# Nanobody mutations against a bacterial DUF721 domain-containing protein

Target sequence: MDKNKPKPIGEILNNVLKKVGVYENFKIQSNWEQIVGKEIASVTDPLLIESGTIEIRVKNTIWKRELDSMSDAIIKEINVFLGKKIVNKIVFKIGLRRRRT

Starting nanobody (numbered sequentially, like the target): QVQLVESGGGLVQAEGSLRLSCLVSGDIVFIYPMGWYRQAPGKQREFVARISISGRTEYADSVRGRFTISKDNSKKTLYLQMGSLQPEDTAVYYCRLESSNSYWGQGTQVTVSS

Here is the predicted structure of the unmutated complex.
């Protein structure tokens, strides 16, 4: 009985990843050290891009202040890596979401 | 508190080479974009070279292919390797640390004789 077959799981997953920002989020998270360098990467975690804003978790308030003073430079590195202007704003929040080793 | 000190300037013959250094001292993490600027007598300060936080480089057209910017994070030092120097490269060269507060060094004189 041929009925409306559900799409393969791989195709559904691929379609979700193609939504605005999903591919870019994955690429940024997977290549974060290459994008911002070892020192910044060791004290930050990039989260999601939504409507041109990327949320970045930061180790503490001291690092947040330092990185706020160079937000434009960080945005430029992200967009150069992506090959297109996706990010135009950063929101820094205290509290790393995961540990890097 | 943050201090940038340039060194390595001097007198050199045309077609010669110099290596400028900029030591960053003070209570600061060496993560900012940095650059070199220069000012010839009677002229405005102009961009020479920049290195981004990831290490990407950018050059003024007048120096592209002749100058190389680099940095050594362990020594907190920015470099400018200047080759094929010409009299028009004569200027005071300034190191800049690019943050919202923007810090400058006092400059080092480079003089290229014919």

All structures and binding effects described here are computational predictions, not measurements.

## Val29Ile

Binder Val29, in CDR1, packs against target Trp63. Val29Ile is predicted to make essentially no difference to binding. Ile29 meets the same tryptophan, so its extra carbon apparently adds little. The starting nanobody remains the baseline, the best design so far.

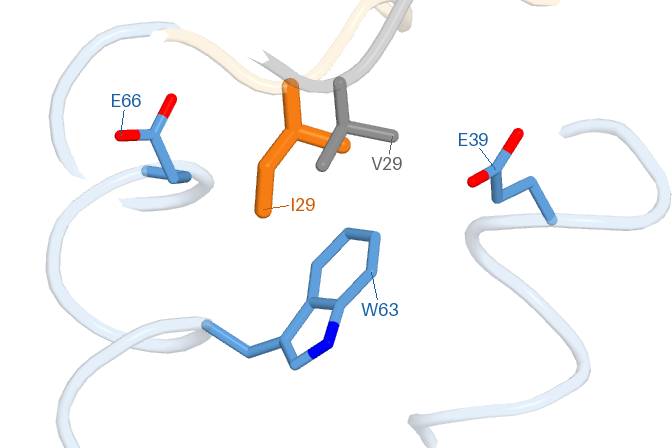
Val29Ile near target Glu39, Trp63 and Glu66, with the old side chain gray, the new one orange and target residues blue. In every panel, a dashed line is a polar contact in that particular model; the text follows the consensus of the predictions, so the two can differ.

## Ile31Leu

CDR1 Ile31 lies against target Glu39, Ile40, Trp63 and Met70. The predicted effect of Ile31Leu on binding is neutral. Leu31 retains only Glu39 and Trp63, while binder Ile28 gains contact with target Trp63 and Glu66. The binder's Val29 leaves Trp63, its Ile53 leaves Met70, and its Glu58 loses a salt bridge to target Lys76. Gains and losses may cancel, and the baseline stands.

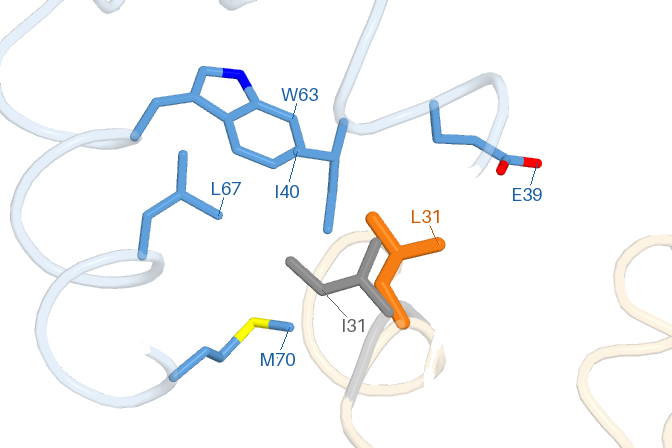
Ile31Leu beside target Glu39, Ile40, Trp63 and Met70.

## Ile28Phe

CDR1 Ile28 has no consistent target contact. In the model, Ile28Phe leaves binding essentially unchanged. The ring reaches target Ile62, Trp63 and Glu66, but binder Val29 loses Trp63 and binder Ile53 loses target Ile74, perhaps offsetting the gain. The mutation is not adopted.

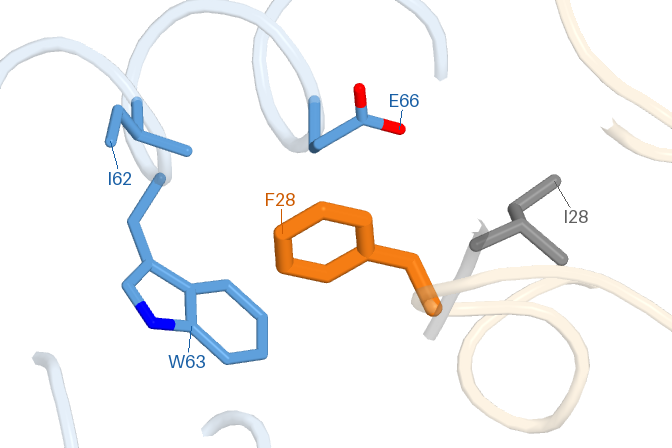
Ile28Phe beside target Ile62, Trp63 and Glu66.

## Ile31Arg, Arg56Ser

Binder Ile31 occupies a largely hydrophobic patch, while CDR2 Arg56 forms a salt bridge with target Glu77 and rests on Val80, near the like-charged Lys76. One would expect this mutant to bind far more weakly than the baseline. No reliable complex emerges, and it is discarded. Burying a charge and removing a salt bridge could both contribute.

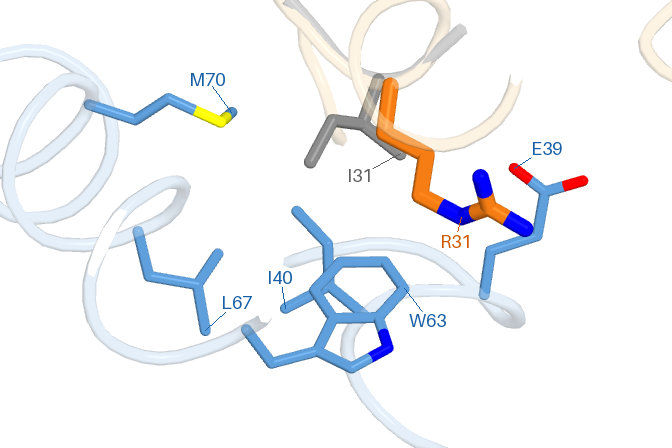
Ile31Arg beside target Glu39, Ile40, Trp63 and Met70.

## Tyr32Phe, Ser54Ala, Glu58Arg, Ser99Arg

CDR1 Tyr32 hydrogen-bonds to target Glu66 and packs against Met70. In CDR2, Ser54 hydrogen-bonds to target Glu77 and Glu58 pairs with Lys76; CDR3 Ser99 grazes target Ser69. With these mutations, the complex is predicted to weaken. Phe32 keeps Met70, but both hydrogen bonds and the Lys76 pairing disappear. A new salt bridge from Arg99 to Glu66 apparently cannot compensate, so the baseline is kept.

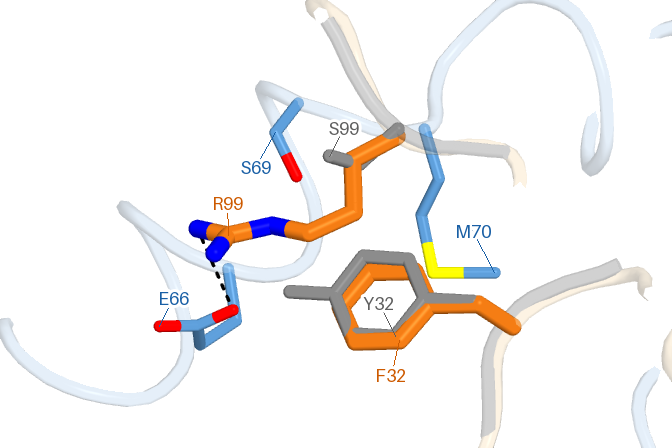
Tyr32Phe and Ser99Arg near target Glu66, Ser69 and Met70.

## Tyr32Ile

Binder Tyr32 offers a hydroxyl to target Glu66 and a ring to Met70. Tyr32Ile is expected to impair binding. Its placement is too uncertain to assign contacts, though a branched, nonpolar side chain may be a poor neighbor for the glutamate. Tyrosine stays.

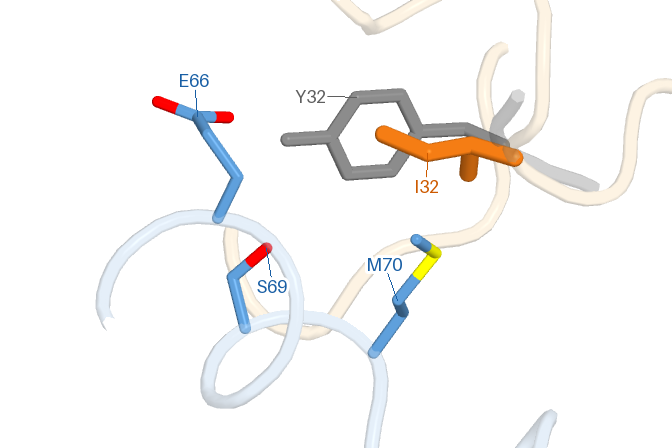
Tyr32Ile near target Glu66, Ser69 and Met70.

## Pro33Lys, Ser54Asn, Arg56Tyr, Ser100Thr

CDR1 Pro33 rests on target Ala73, and binder Ser54 and Arg56 engage Glu77. CDR3 Ser100 touches target Ser69 and shares a backbone hydrogen bond with it. The computed verdict on binding is strongly unfavorable, and the set is dropped. Without a dependable structure the cause is unresolved, but Tyr56 cannot preserve the salt bridge, and Lys33 brings a long, charged chain to a small nonpolar contact.

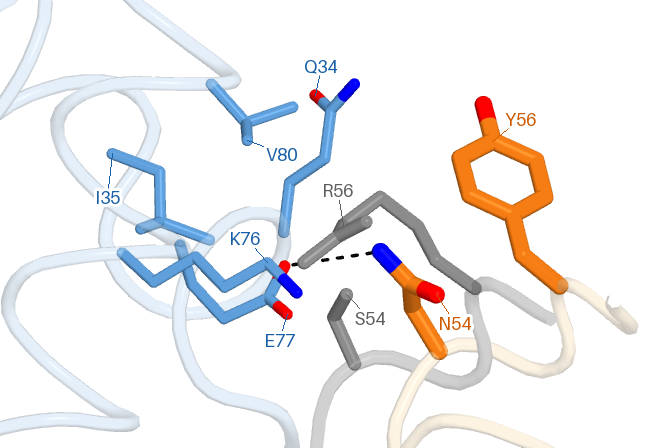
Ser54Asn and Arg56Tyr near target Gln34, Ile35, Lys76, Glu77 and Val80.

## Pro33Arg, Ile53Phe, Ser99Gln, Ser100Pro

CDR2 Ile53 nestles among target Val36, Met70, Ile74 and Glu77. Binder Pro33 contacts Ala73, and Ser99 and Ser100 lie by target Ser69. These mutations greatly weaken predicted binding and are rejected. No credible arrangement is found; the larger residues at 33 and 53 may crowd the interface, and Pro100 lacks a backbone NH.

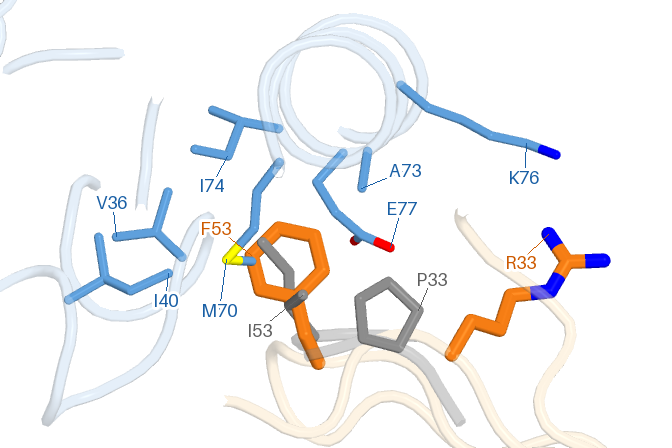
Ile53Phe and Pro33Arg near target Val36, Met70, Ala73, Ile74 and Glu77.

## Tyr32Phe, Glu58Tyr

Binder Tyr32 and Glu58 make polar contacts with target Glu66 and Lys76, respectively. This mutant would be expected to bind more weakly than the baseline. Phe32 holds only Met70, and Tyr58 finds no lasting partner. Either lost interaction could be responsible, and neither mutation is retained.

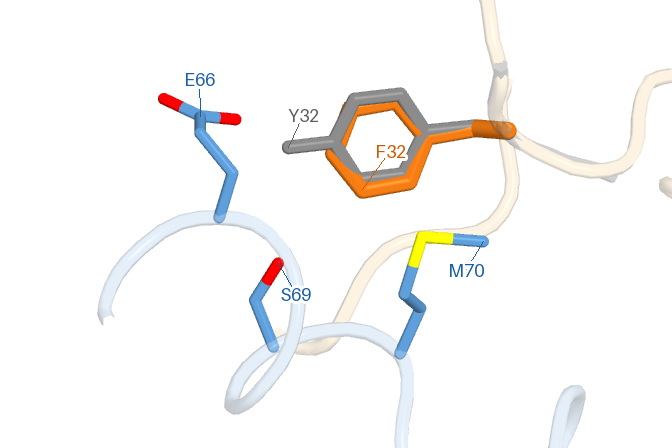
Tyr32Phe near target Glu66, Ser69 and Met70.

## Phe30Asp, Ile31Met

CDR1 Phe30 only brushes target Glu39, whereas Ile31 packs into the patch around Trp63. Owing to this pair, the modelled complex weakens sharply, and the baseline stands. The binding geometry is uncertain, but Asp30 might repel Glu39, and flexible Met31 might fit less snugly.

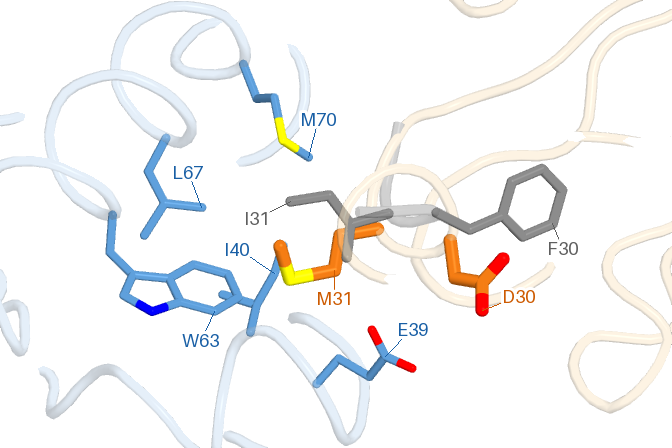
Ile31Met and Phe30Asp near target Glu39, Ile40, Trp63 and Met70.

## Ile53Met, Ser54His, Arg56Lys, Ser99Asn

Binder Ile53, Ser54 and Arg56 surround target Glu77, with Ile53 also reaching nonpolar neighbors; Ser99 skims target Ser69. The combination is predicted to impair binding severely and is set aside. No trustworthy complex forms. Lys56 conserves the charge, so altered CDR2 shape is a plausible but unproven cause.

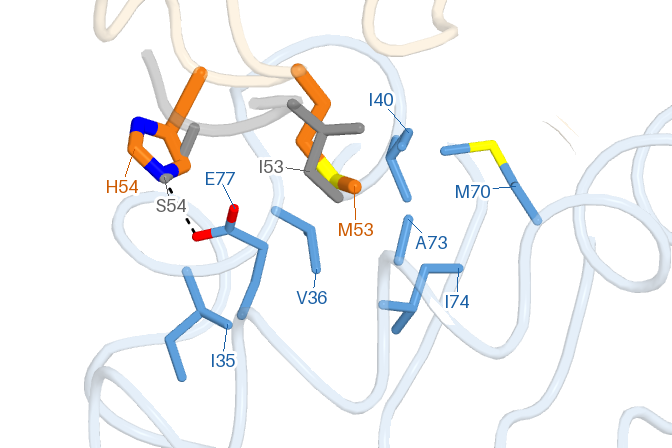
Ile53Met and Ser54His near target Ile35, Val36, Met70, Ile74 and Glu77.

## Ile28Phe, Ser54Gly

Binder Ile28 lacks a stable partner, and Ser54 hydrogen-bonds to target Glu77. The predicted effect on binding is favorable, and this mutant becomes the baseline. Phe28 again covers target Ile62, Trp63 and Glu66. Gly54 gives up the hydrogen bond and lightly touches target Gln34 through Gly37 and Glu77. Binder Val29 and Ser100 lose their packing on Trp63 and Ser69, respectively.

Because Ile28Phe alone is neutral, Gly54 appears to make the difference, possibly in concert with it. Having no side chain may let CDR2 settle more comfortably against the target.

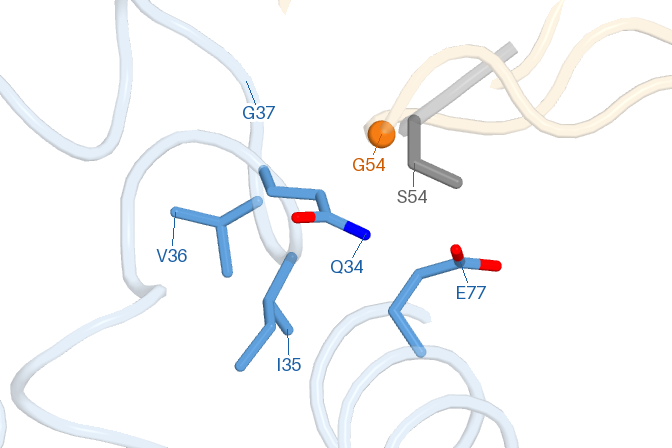
Ser54Gly beside target Gln34, Ile35, Val36, Gly37 and Glu77.

## Phe28Ile, Ile31Ala, Tyr32Phe, Ile53Phe

Binder Phe28 and Ile31 both contact target Trp63, Tyr32 engages Glu66 and Met70, and Ile53 sits among Val36, Met70, Ile74 and Glu77. The mutations are computed to weaken binding greatly and are not kept. Ile28 disengages, Ala31 touches only target Ile40, and Phe32 lacks the hydrogen bond. Phe53 adds target Ile40 and Ala73, which apparently cannot offset the CDR1 losses.

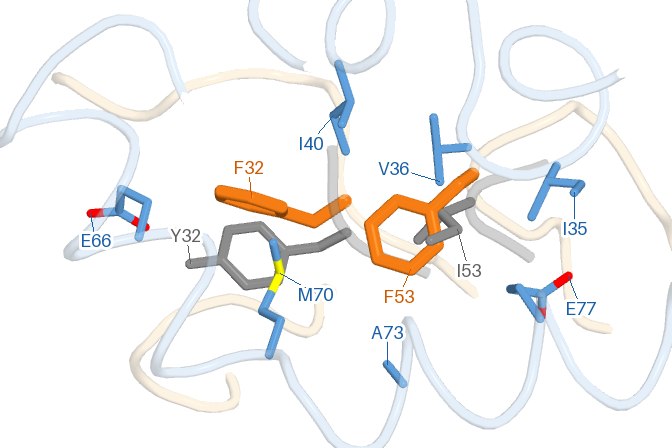
Ile53Phe and Tyr32Phe near target Val36, Ile40, Glu66, Met70, Ala73 and Glu77.

## Tyr32Phe

Binder Tyr32 packs against target Met70 and Glu66, hydrogen-bonding to the latter. One would expect Tyr32Phe to bind more weakly than the baseline. Phe32 retains only Met70, although binder Asn73 gains a hydrogen bond to target Glu39. Only the hydroxyl is removed, suggesting that a polar group matters beside Glu66. The baseline is unchanged.

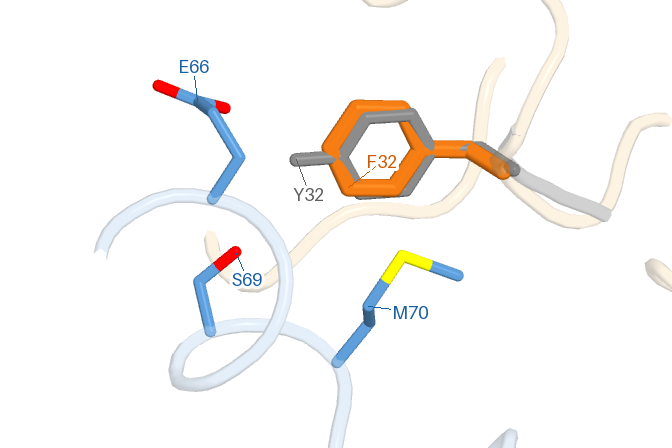
Tyr32Phe beside target Glu66, Ser69 and Met70.

## Phe28Ile, Phe30Leu, Tyr32Leu, Arg56Gln

Binder Phe28 covers target Ile62, Trp63 and Glu66, Phe30 grazes Glu39, Tyr32 engages Glu66 and Met70, and Arg56 holds Glu77 and Val80. With these mutations, the predicted complex weakens markedly, so they are discarded. Leu30 reaches Trp63 and Met70, but Ile28 merely skims Glu66, Leu32 keeps only Met70, and Gln56 detaches. The losses across both loops likely outweigh the new packing.

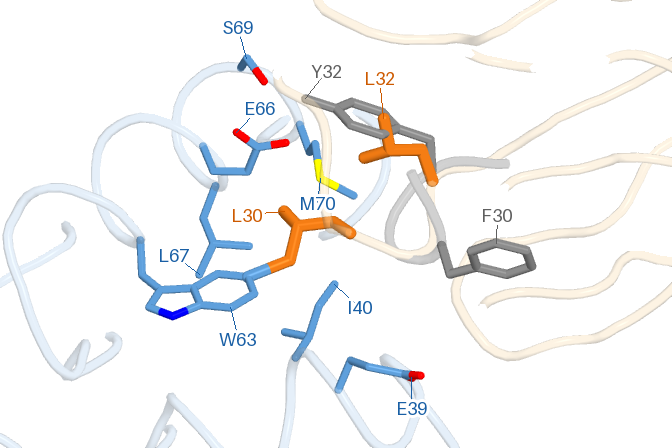
Tyr32Leu and Phe30Leu near target Glu39, Trp63, Glu66 and Met70.

## Tyr32Asn, Met34Leu, Ser52Asn, Ser102Gly

Binder Tyr32 and CDR2 Ser52 hydrogen-bond to target Glu66 and Glu77, respectively; CDR1 Met34 and CDR3 Ser102 make no regular contact. This combination is predicted to improve binding and becomes the baseline. Asn32 packs against target Met70 and Asn52 against Glu77, both without the former hydrogen bonds, while Leu34 and Gly102 remain uninvolved.

The contacts do not explain the gain, and no single mutation can be credited. The Glu66 hydrogen bond is evidently dispensable here; position 32 may simply prefer a polar residue to a purely hydrophobic one.

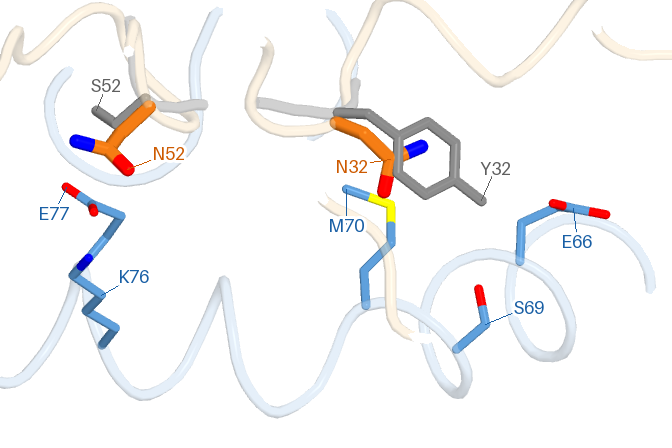
Tyr32Asn and Ser52Asn near target Glu66, Met70, Lys76 and Glu77.

## Phe28Ser, Asn32Asp, Pro33Leu, Ser100Phe

Binder Phe28 lies on the Trp63 patch, Asn32 on target Met70 and Pro33 on Ala73, while Ser100 brushes Ser69. The computed effect on binding is strongly unfavorable, and the baseline is retained. The nanobody shifts: its Ile31 leaves target Glu39, Trp63 and Met70, and its Phe30 moves onto Glu39, Ile40 and Trp63. Leu33 and Phe100 gain contacts, but Ser28 and Asp32 hardly reach the target. Losing the ring and introducing an acid near Glu66 may unseat CDR1.

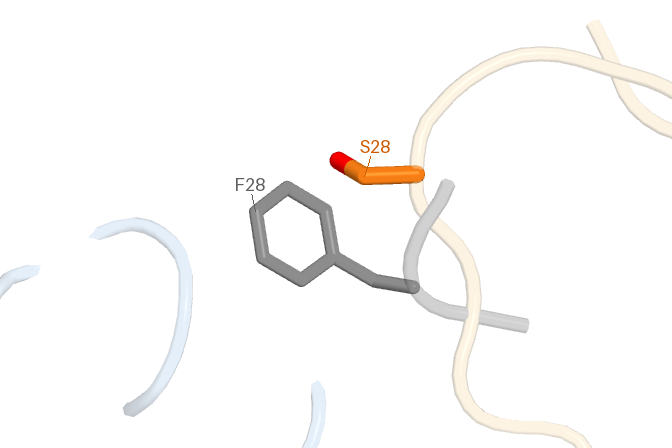
Phe28Ser, with the old binder overlaid on the new pose and no target residue near enough to draw.

## Ile31Leu

Binder Ile31 contacts target Glu39, Ile40, Trp63 and Met70 in the current baseline. Ile31Leu strengthens predicted binding and is adopted. Leu31 gives up Ile40 but, unlike in the starting background, keeps Met70. The formerly neutral mutation may fit better alongside Phe28 and Asn32, though the contacts alone do not establish why.

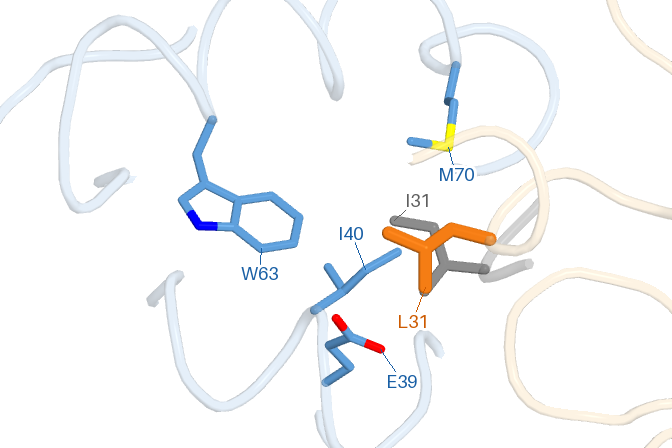
Ile31Leu beside target Glu39, Ile40, Trp63 and Met70.

## The resulting design and the target's preferences

The best design carries Ile28Phe, Ile31Leu, Tyr32Asn, Met34Leu, Ser52Asn, Ser54Gly and Ser102Gly. Its interface is confidently modelled, and it is predicted to bind far better than the starting nanobody.

Final sequence: QVQLVESGGGLVQAEGSLRLSCLVSGDFVFLNPLGWYRQAPGKQREFVARINIGGRTEYADSVRGRFTISKDNSKKTLYLQMGSLQPEDTAVYYCRLESSNGYWGQGTQVTVSS

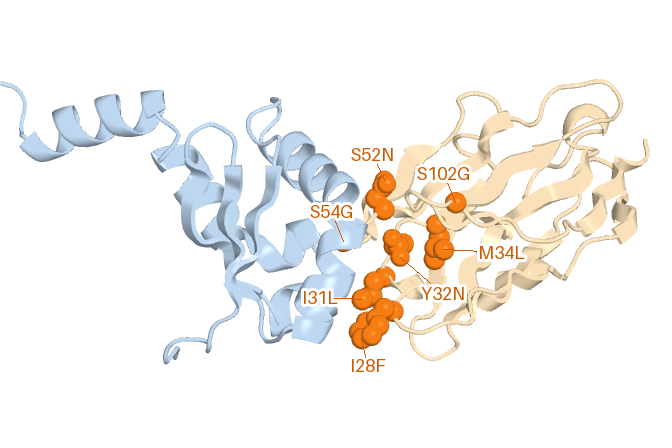
The final complex, with the target pale blue, the binder pale orange and side chains differing from the start as orange spheres.

The predictions favor a binder that covers the target's helical surface with CDR1 and CDR2. Hydrophobic residues carry much of the interface: binder Phe28 on target Ile62 and Trp63, Leu31 on Trp63 and Met70, Pro33 on Ala73, and Ile53 on Val36, Met70 and Ala73. The best design pairs these with neutral, polar residues at binder positions 32 and 52 and glycine at 54. It also preserves complementary charges, with binder Arg56 opposite target Glu77 and binder Glu58 opposite target Lys76.

The predictions disfavor phenylalanine or isoleucine at binder position 32. Mutants that shrink or charge position 31, replace Pro33 or Ile53, enlarge position 54, or alter Arg56 or Glu58 also fare poorly, although that evidence comes only from combinations. Extra contacts do not guarantee better predicted binding, and a neutral mutation can merit retesting once its neighbors change.